The target was a bacterial glutaredoxin: MSPLLCYTGEFLVPRIKLYTTKSCPFCIAAKNLLKINNLRFEEIDLTSRAELRLEISTKYNWRTVPLIIIDDKFIGGFDELNRLNNEGRLV

The starting nanobody, numbered sequentially along its chain: EVQLVESGGGLVQPGRSLTLSCAASGSDSNLYYAGWYRQAPGKQRELVAAIIGKYTDYADSVKGRFTISRDNAKNSIYLQMNSLRPEDTALYYCARLDESNGYKVYWGQGTQVTVSS

Computed backbone of the complex, before any changes:
């Protein structure tokens, strides 16, 4: 496997990023939805990172978790992810 | 306004089973996103089980023993609790969950489960 081919795979830049906290039922639901669809993701736990949480909240004008990014585009939270999945637009 | 009424708690011996019920009423009272929480004396309230649309999840301490379910026609959720242990002793709360309101809209009053010889 060449190093350049590694950069084009999901191992180097996950297409899906989830900002989450501990004890977050919608975060768990989002992760389960993605796992059932065989989609890999990066999880950023904000529980002990208040400055980062405020920064991310402000950047996307979004106060709750999960906060979901797909292909560097903010899509919303679990409701939005679930709607994309139900419409066949997630995969 | 949503009203939640829990029932089914009681005193049981270790190893036995209980079923908790939660009925929702009032306008806009669906339980499509809902969960069961519990609070033992001196401890913080913790999530036990959640049902988020068709997805369920459970606290590690109850996996394989507890099952959450929803009956949309009765506007109710249930918690089947099998193989009960003394550490399951707590006040159990039903909650309607809403992502935009930080995971809950309304708590019920709670139903006590006590597991003791």
């Amino acid at each position: 496997m060449s190093p350049l081919l590694c950069y084009t795979g999901e191992f180097l830049v996950p297409r899906i990023k989830l900002y989450t906290t501990k004890s977050c039922p919608f975060c768990i639901a989002a992760k389960n939805l993605l796992k059932i669809n065989n989609l890999r993701f990066e999880e950023i736990d904000l529980t002990s990172r208040a400055e980062l949480r405020l920064e991310i909240s402000t950047k996307y004008n979004w106060r709750t978790v999960p906060l979901i990014i797909i292909d560097d585009k903010f899509i919303g939270g679990f409701d939005e992810l679930n709607r994309l999945n139900n419409e066949g637009r997630l995969v | 306004e949503v009203q939640l009424v829990e029932s089914g708690g009681g005193l049981v011996q270790p190893g036995r089973s209980l079923t908790l019920s939660c009925a929702a009423s009032g306008s806009d009272s669906n339980l499509y996103y809902a969960g069961w929480y519990r609070q033992a004396p001196g401890k913080q309230r913790e999530l036990v089980a959640a049902i988020i649309g068709k997805y369920t999840d459970y606290a590690d301490s109850v996996k394989g023993r507890f099952t959450i379910s929803r009956d949309n026609a009765k506007n109710s959720i249930y918690l089947q609790m099998n193989s009960l242990r003394p550490e399951d002793t707590a006040l159990y709360y039903c909650a309607r969950l809403d992502e935009s309101n930080g995971y809950k809209v309304y708590w019920g009053q709670g139903t006590q489960v006590t597991v003791s010889s």

Every structure and outcome described here was computed, and none was measured.

The first mutant changed binder Asp57 to Tyr in CDR2 and Leu97 to Val in CDR3. Asp57 had rested against target Ile28, and Leu97 against target Pro25 and Phe26. This variant was predicted to be a weaker binder than the starting design, which was retained. It could not be placed reliably on the target, so contacts could not show which mutation was responsible.

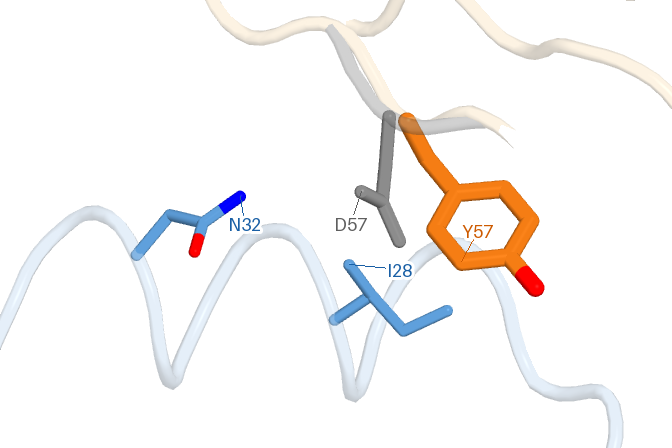
Asp57 to Tyr is overlaid on the earlier pose, with the old side chain gray, the new one orange, and target Ile28 and Asn32 blue. Throughout, dashed lines are the polar contacts of just the one model drawn; the discussion ignores those that don't recur across predictions.

Binder Tyr33 to Val and Tyr55 to Asn were examined next. Tyr33, in CDR1, had touched target Phe26 and Phe78 and hydrogen-bonded to Asp79, while Tyr55, in CDR2, had covered target Ala29, Asn32, Leu33, Ile36 and Phe78. Predicted binding was diminished, and both mutations were dropped. No dependable pose emerged, but a small, polar asparagine seemed a poor match for the largely hydrophobic patch under Tyr55.

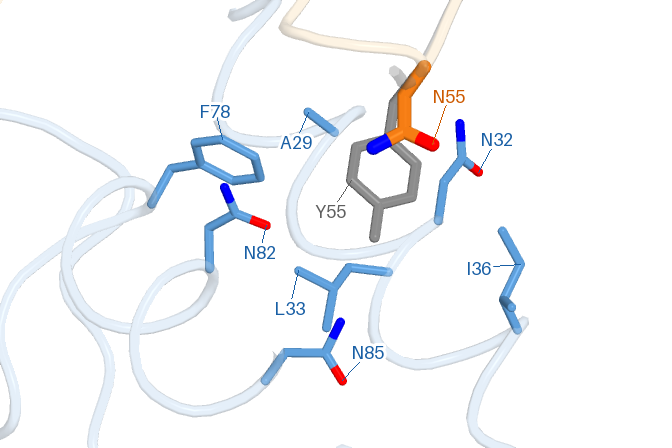
Tyr55 to Asn is overlaid on the earlier pose beside target Ala29, Leu33, Ile36 and Phe78.

Another mutant combined binder Asp57 to Val with Asp98 to Glu in CDR3. Asp57 had contacted target Ile28, whereas Asp98 had only grazed target Phe26. The pair was expected to leave the nanobody better able to bind, and it became the best design so far. Val57 reached target Ala29 as well as Ile28, and Glu98 stayed peripheral. Binder Tyr55 lost contact with target Ala29, and binder Glu99 with target Gly77. Valine plausibly suited its nonpolar neighbours, but the gain could not be assigned to either mutation.

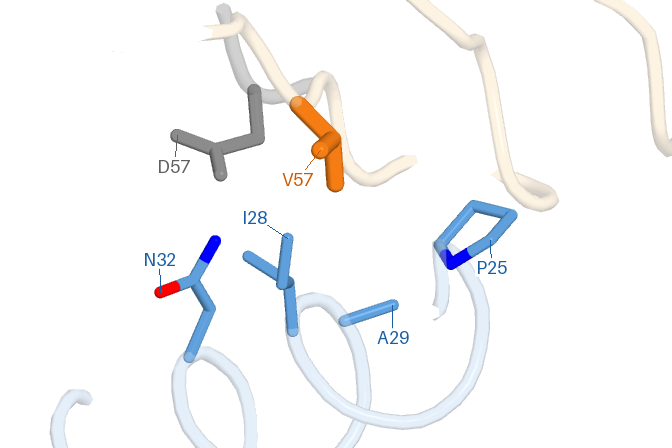
Asp57 to Val is shown with target Pro25, Ile28, Ala29 and Asn32.

On that background, binder Val57 to Leu and Leu97 to Ile altered two aliphatic side chains. Val57 had lain against target Ile28 and Ala29, and Leu97 against target Phe26. The mutant was modelled as a far weaker binder than the best design so far and was set aside. Its placement was uncertain. Since both replacements were hydrophobic, size or branching probably mattered at one or both sites.

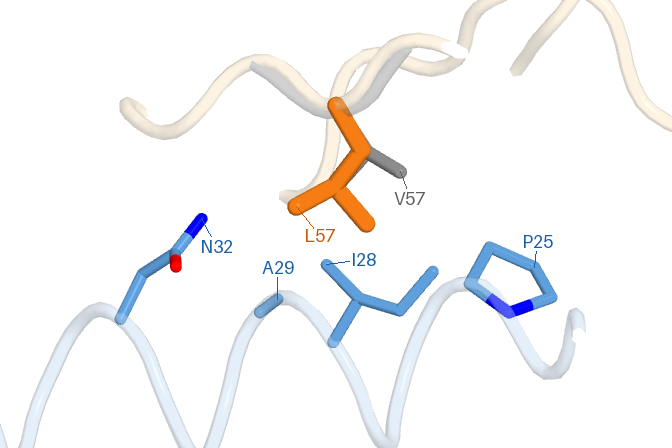
Val57 to Leu is overlaid on the earlier pose near target Ile28 and Ala29.

Binder Tyr55 to Ile was examined with Glu99 to Gln. Tyr55 had touched target Leu33, Ile36 and Phe78. Glu99, in CDR3, had contacted target Phe26 and Asp79 and bonded to the Phe78 backbone, close to the like charges of Asp79 and Glu80. Computed binding was essentially unaffected, and neither mutation was kept. Ile55 met only target Ala29, while Gln99 touched target Phe26 and bonded to the Asp79 backbone. Relief of charge repulsion may have offset the lost aromatic packing.

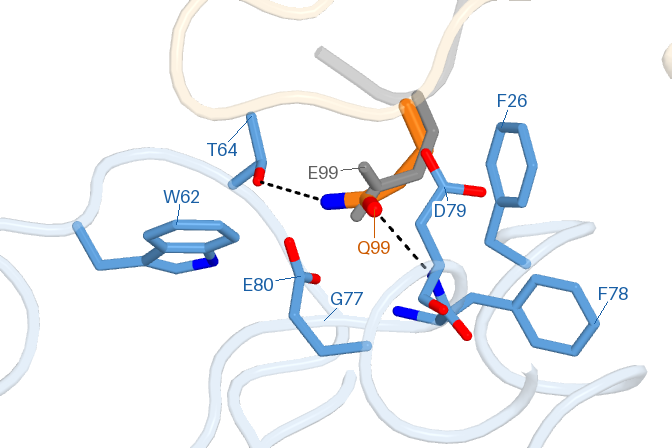
Glu99 to Gln is shown with target Phe26, Phe78, Asp79 and Glu80.

The next mutant changed binder Gly53 to Asp in CDR2 and Gly102 to Pro in CDR3. Gly53 had made no lasting contact, and Gly102 had brushed target Thr64. The variant was predicted to leave the nanobody better able to bind, and both mutations were carried forward. Asp53 touched target Phe78 and hydrogen-bonded to Asn82, while Pro102 skimmed target Arg63. Binder Tyr55 regained target Ala29, and the binder's Thr56 backbone bonded to target Asn32. The added bonds, or stiffer loops after replacing the glycines, could have helped.

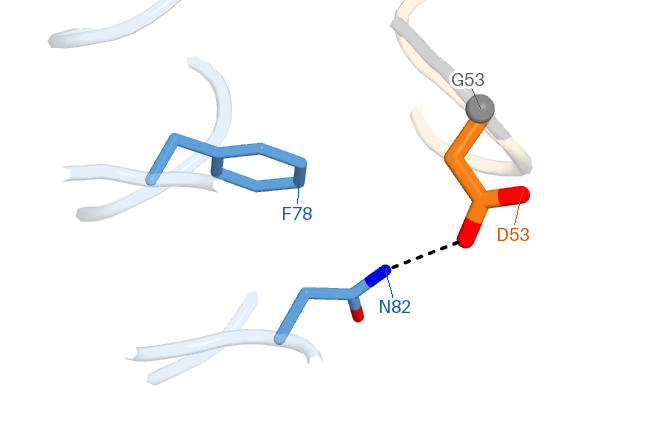
Gly53 to Asp is shown with target Phe78 and Asn82.

Binder Asp53 to His was then paired with Tyr103 to Asp. Asp53 had engaged target Phe78 and Asn82, and Tyr103, in CDR3, had hydrogen-bonded to the backbone of target Val65. This mutant was a weaker predicted binder than the best design so far and was not kept. His53 retained the packing but lost the Asn82 bond, and Asp103 made no consistent contact. The missing bonds probably outweighed new packing of binder Glu99 on target Asp79 and binder Pro102 on target Thr64.

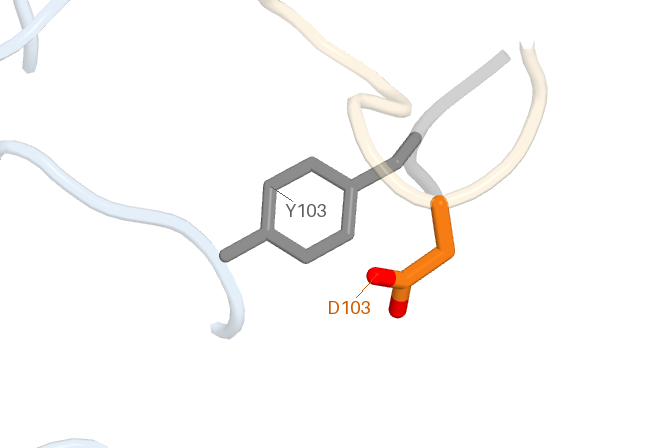
Tyr103 to Asp is shown with the old binder overlaid on the new pose and no target residue near enough to draw.

Binder Ile52 to Val was examined alone. This CDR2 isoleucine had nestled among target Pro25, Phe26, Ala29 and Phe78. Modelled binding was greatly diminished, so Ile52 stayed. Valine touched the same residues, but binder Tyr55 lost target Ala29 and Ile36, and binder Thr56 lost its backbone bond. New contacts, including a bond from binder Lys54 to target Asn86, did not compensate. Removing a methyl group may have left the hydrophobic site underfilled and shifted the loop.

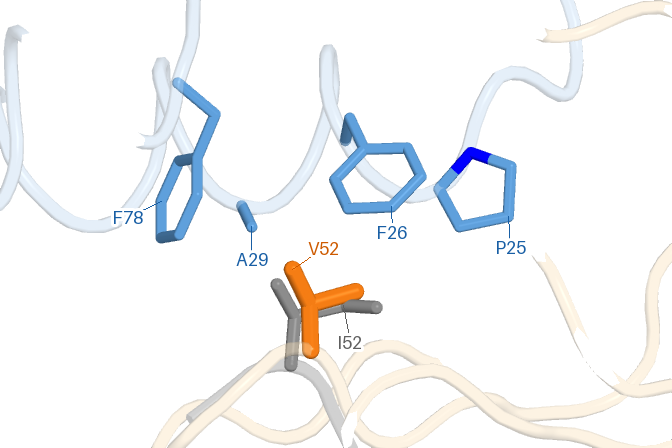
Ile52 to Val is shown among target Pro25, Phe26, Ala29 and Phe78.

Binder Tyr55 to Arg came with Ser100 to Asn in CDR3. Tyr55 had spanned target Ala29, Leu33, Ile36 and Phe78, while Ser100 had no regular partner. The mutations were expected to leave the nanobody far less able to bind and were discarded. No trustworthy pose was obtained, though placing a charge on that nonpolar patch was a plausible cost.

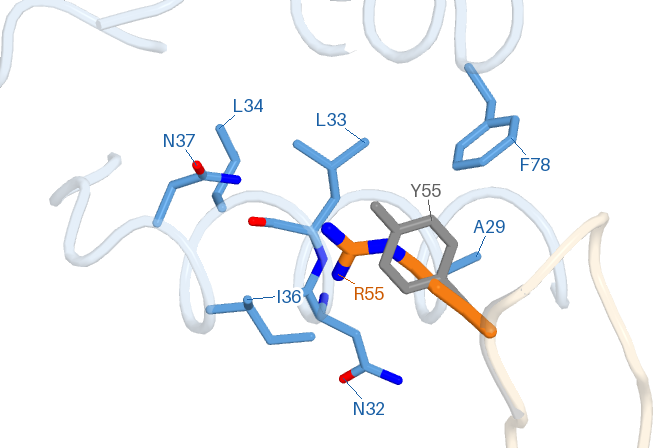
Tyr55 to Arg is overlaid on the earlier pose beside target Ala29, Leu33, Ile36 and Phe78.

Binder Val57 to Asp restored the starting residue where valine had touched target Ile28 and Ala29. In predicted binding, this mutant was about level with the best design so far, and Val57 remained. Asp57 kept only Ile28. Binder Thr56 lost its bond to target Asn32, while binder Asn101 bonded to the target's Arg63 backbone and binder Glu99 touched target Asp79. Valine thus seemed dispensable here, raising the possibility that Glu98 had contributed to their earlier joint gain.

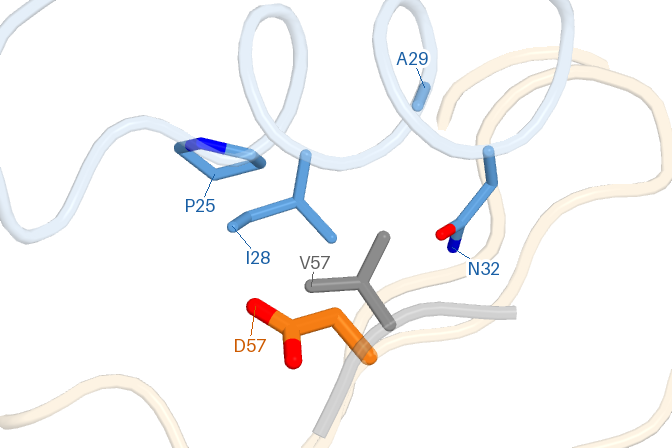
Val57 to Asp is shown with target Pro25, Ile28, Ala29 and Asn32.

Binder Tyr33 to Ala was examined next. The tyrosine had lain against target Phe26, Phe78 and Asp79, also hydrogen-bonding to Asp79. Predicted binding was greatly enhanced, making this the best design so far. Ala33 touched only Phe26, but binder Tyr32 now bonded to target Asn82. Binder Glu99 and Pro102 reached target Gly77 and Thr64, respectively, although binder Tyr103 lost its bond to target Val65. Despite its contacts, the bulky ring may have kept the surrounding loops from settling against the target.

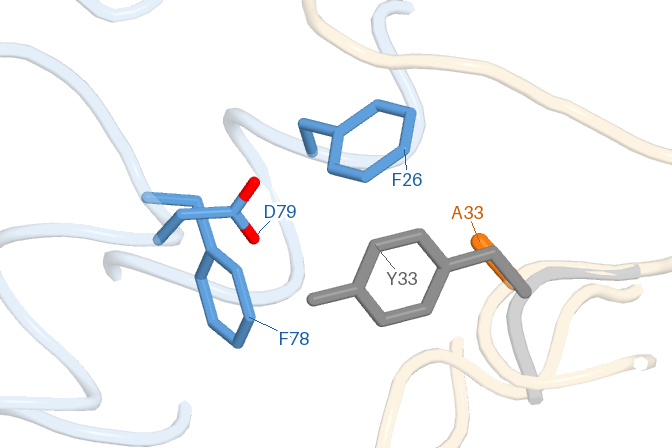
Tyr33 to Ala is shown with target Phe26, Phe78 and Asp79.

With Ala33 in place, binder Asp53 to Asn was combined with Glu98 to Asp. Asp53 had bonded to target Asn82, and Glu98 had only grazed target Phe26. The pair was computed to leave the nanobody far less able to bind and was dropped. Asn53 kept the bond and touched target Phe78, but the bonds from binder Tyr32 to target Asn82 and binder Tyr55 to target Asn85 disappeared. Disruption of this wider network was a possible cause.

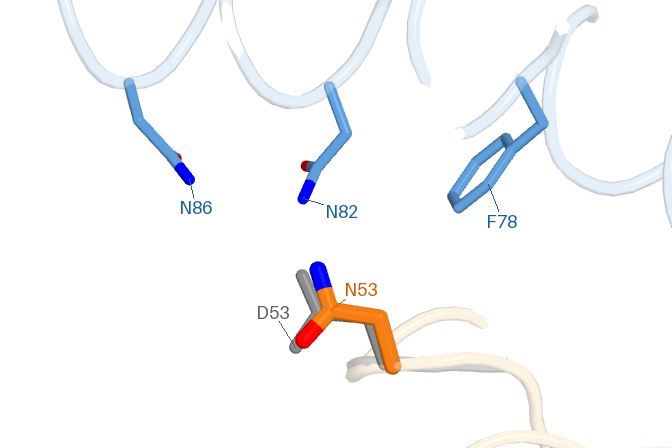
Asp53 to Asn is shown with target Phe78, Asn82 and Asn86.

Binder Asp53 to Gly and Glu98 to Gln altered the same bond to target Asn82 and glancing contact with target Phe26. The mutant was predicted to be a weaker binder than the best design so far and was not adopted. Gly53 had no stable contact, Gln98 remained marginal, and binder Tyr32 lost its bond. Leaving target Asn82 without these partners probably contributed, though the lost charge at position 98 could also have mattered.

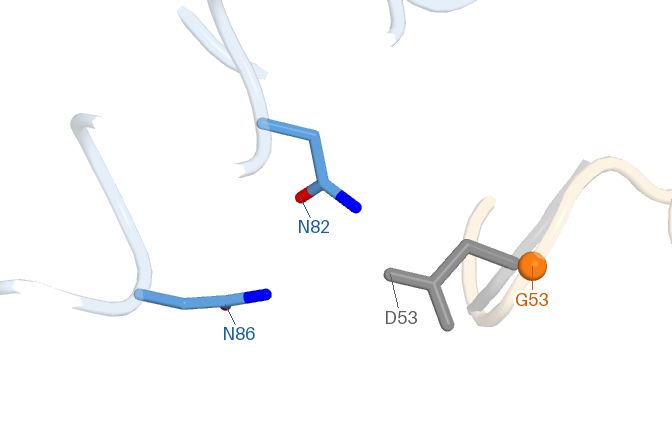
Asp53 to Gly is shown with target Asn82 and Asn86.

Binder Ala33 to Met was examined where alanine had touched target Phe26. Computed binding was sharply diminished, and Ala33 was retained. Methionine still contacted Phe26, but the bond from binder Tyr32 to target Asn82 was absent, as it had been with Tyr33. This supported the inference that bulk here hindered the neighbouring residue.

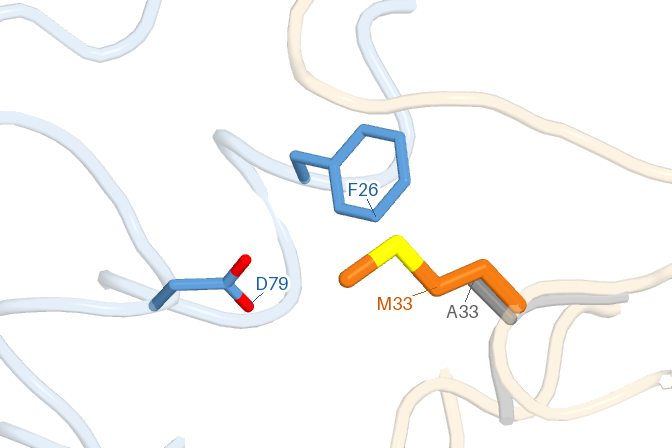
Ala33 to Met is shown with target Phe26 and Asp79.

Another mutant joined binder Ile52 to Val with Leu97 to Phe. Both old residues had contacted target Pro25 and Phe26, with Ile52 also reaching target Ala29 and Phe78. The variant was expected to be far less able to bind and was rejected. It yielded no reliable pose. Val52 alone had been costly earlier, so the effect of Phe97 remained unknown.

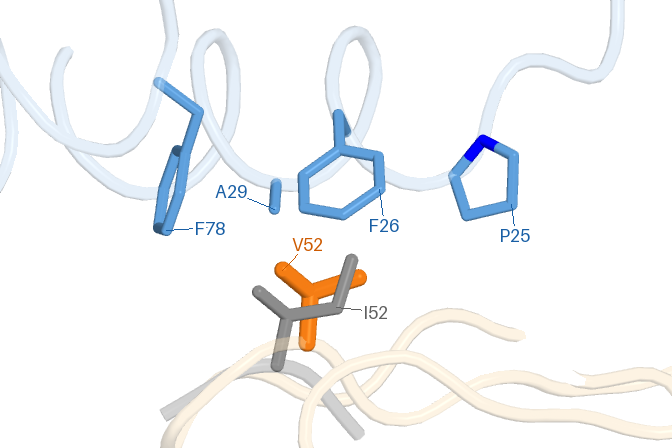
Ile52 to Val is shown beside target Pro25, Phe26, Ala29 and Phe78.

Binder Glu99 to Arg and Pro102 to His followed. Glu99 had touched target Phe26, Gly77 and Phe78 and bonded to the backbone of Phe78 and Asp79, near the acidic Asp79 and Glu80 side chains. Pro102 had rested on target Thr64. The mutant was modelled as a weaker binder than the best design so far and was set aside. Arg99 formed a salt bridge with target Asp79, while His102 touched target Phe26 and bonded to the Val65 backbone. These gains apparently did not repay the loss of glutamate's backbone bonds, proline's rigidity, or both.

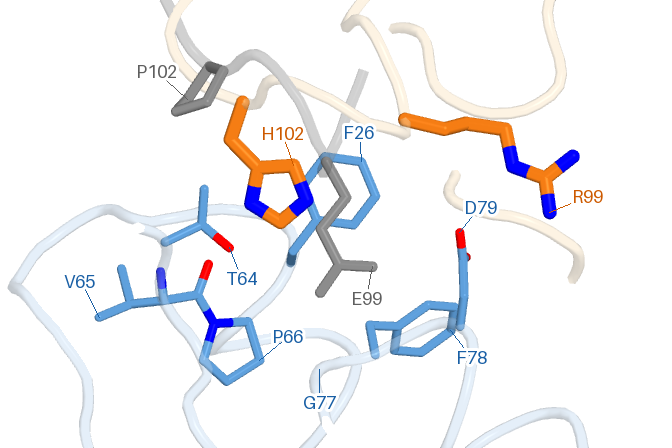
Glu99 to Arg and Pro102 to His are shown with target Phe26, Thr64, Val65, Phe78 and Asp79.

Binder Asp53 to Asn was then examined alone, replacing the carboxylate bonded to target Asn82 with an amide. Predicted binding was greatly diminished, and Asp53 stayed. Asn53 again held Asn82 and touched target Phe78, while binder Tyr32 lost its bond. The side chains are similar in size, so aspartate's charge or its pair of acceptor oxygens probably sustained the local arrangement.

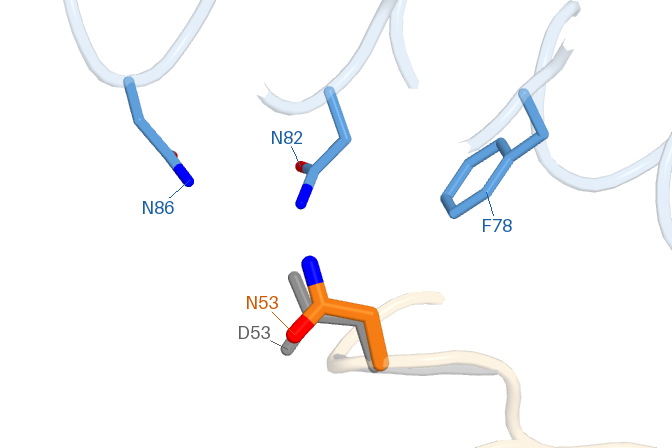
Asp53 to Asn is shown beside target Phe78, Asn82 and Asn86.

Binder Asp53 to Thr was paired with Val57 to Asn. Asp53 had bonded to target Asn82, and Val57 had covered target Ile28 and Ala29. The mutations were predicted to leave the nanobody far less able to bind, and neither was kept. Thr53 touched only target Phe78, and Asn57 only target Ile28. Binder Tyr55 gained contact with target Asn32, but it and binder Tyr32 lost their hydrogen bonds. Because position 57 had tolerated aspartate, Thr53 seemed the likelier cause.

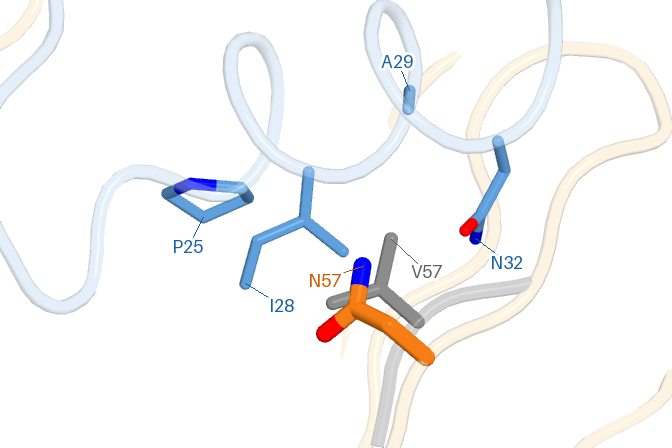
Val57 to Asn is shown with target Pro25, Ile28, Ala29 and Asn32.

Binder Tyr55 to His replaced a side chain that had covered target Ala29, Leu33, Ile36 and Phe78 and bonded to Asn85. This mutant was a far weaker predicted binder than the best design so far and was discarded. Its pose was unresolved, but the smaller, more polar ring probably suited the hydrophobic patch less well.

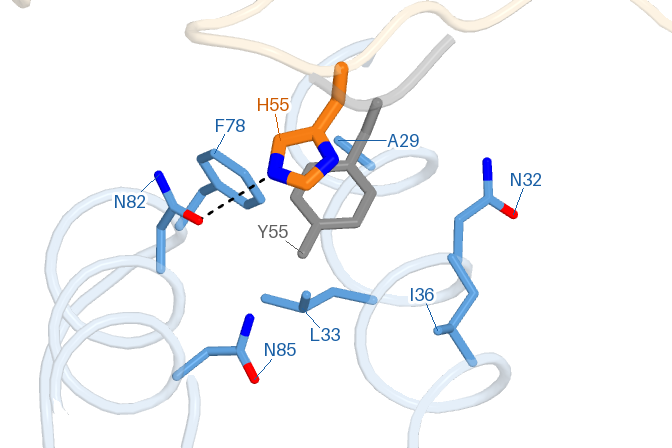
Tyr55 to His is overlaid on the earlier pose near target Leu33, Ile36, Phe78 and Asn85.

The best design overall carried Tyr33 to Ala, Gly53 to Asp, Asp57 to Val, Asp98 to Glu and Gly102 to Pro. It was predicted to bind far better than the start, with a confidently modelled interface.

Its sequence: EVQLVESGGGLVQPGRSLTLSCAASGSDSNLYAAGWYRQAPGKQRELVAAIIDKYTVYADSVKGRFTISRDNAKNSIYLQMNSLRPEDTALYYCARLEESNPYKVYWGQGTQVTVSS

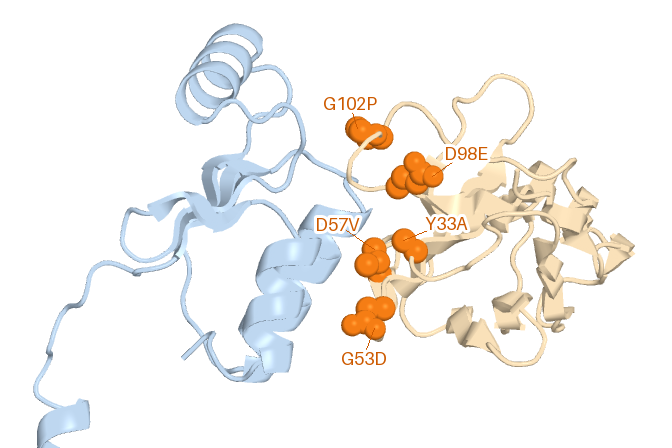
The whole final complex is shown with the target pale blue, the binder pale orange, and side chains that differ from the start as orange spheres.

For this target, the predictions favored closely fitted hydrophobic side chains over the helical surface around target Pro25, Phe26, Ala29 and Phe78. Binder position 52 preferred isoleucine to valine. Tyr55 extended the cover to target Leu33 and Ile36, and every mutant with a more polar residue there fared worse. Binder Leu97 and framework Leu47 also lay against target Pro25, although Leu97 was never changed alone and Leu47 was untested.

The predictions also favored aspartate at binder position 53 and a small residue, alanine, at 33, a combination in which both Asp53 and Tyr32 bonded to target Asn82. Binder Glu99 held the target backbone despite nearby acids, and the mutant that gave this position a salt bridge fared worse. Position 57 accepted valine or aspartate, while the separate contributions of Glu98 and Pro102 remained unresolved. The clearest things to avoid for predicted binding were bulk at 33, a shorter side chain at 52, loss of the carboxylate at 53 and histidine at 55.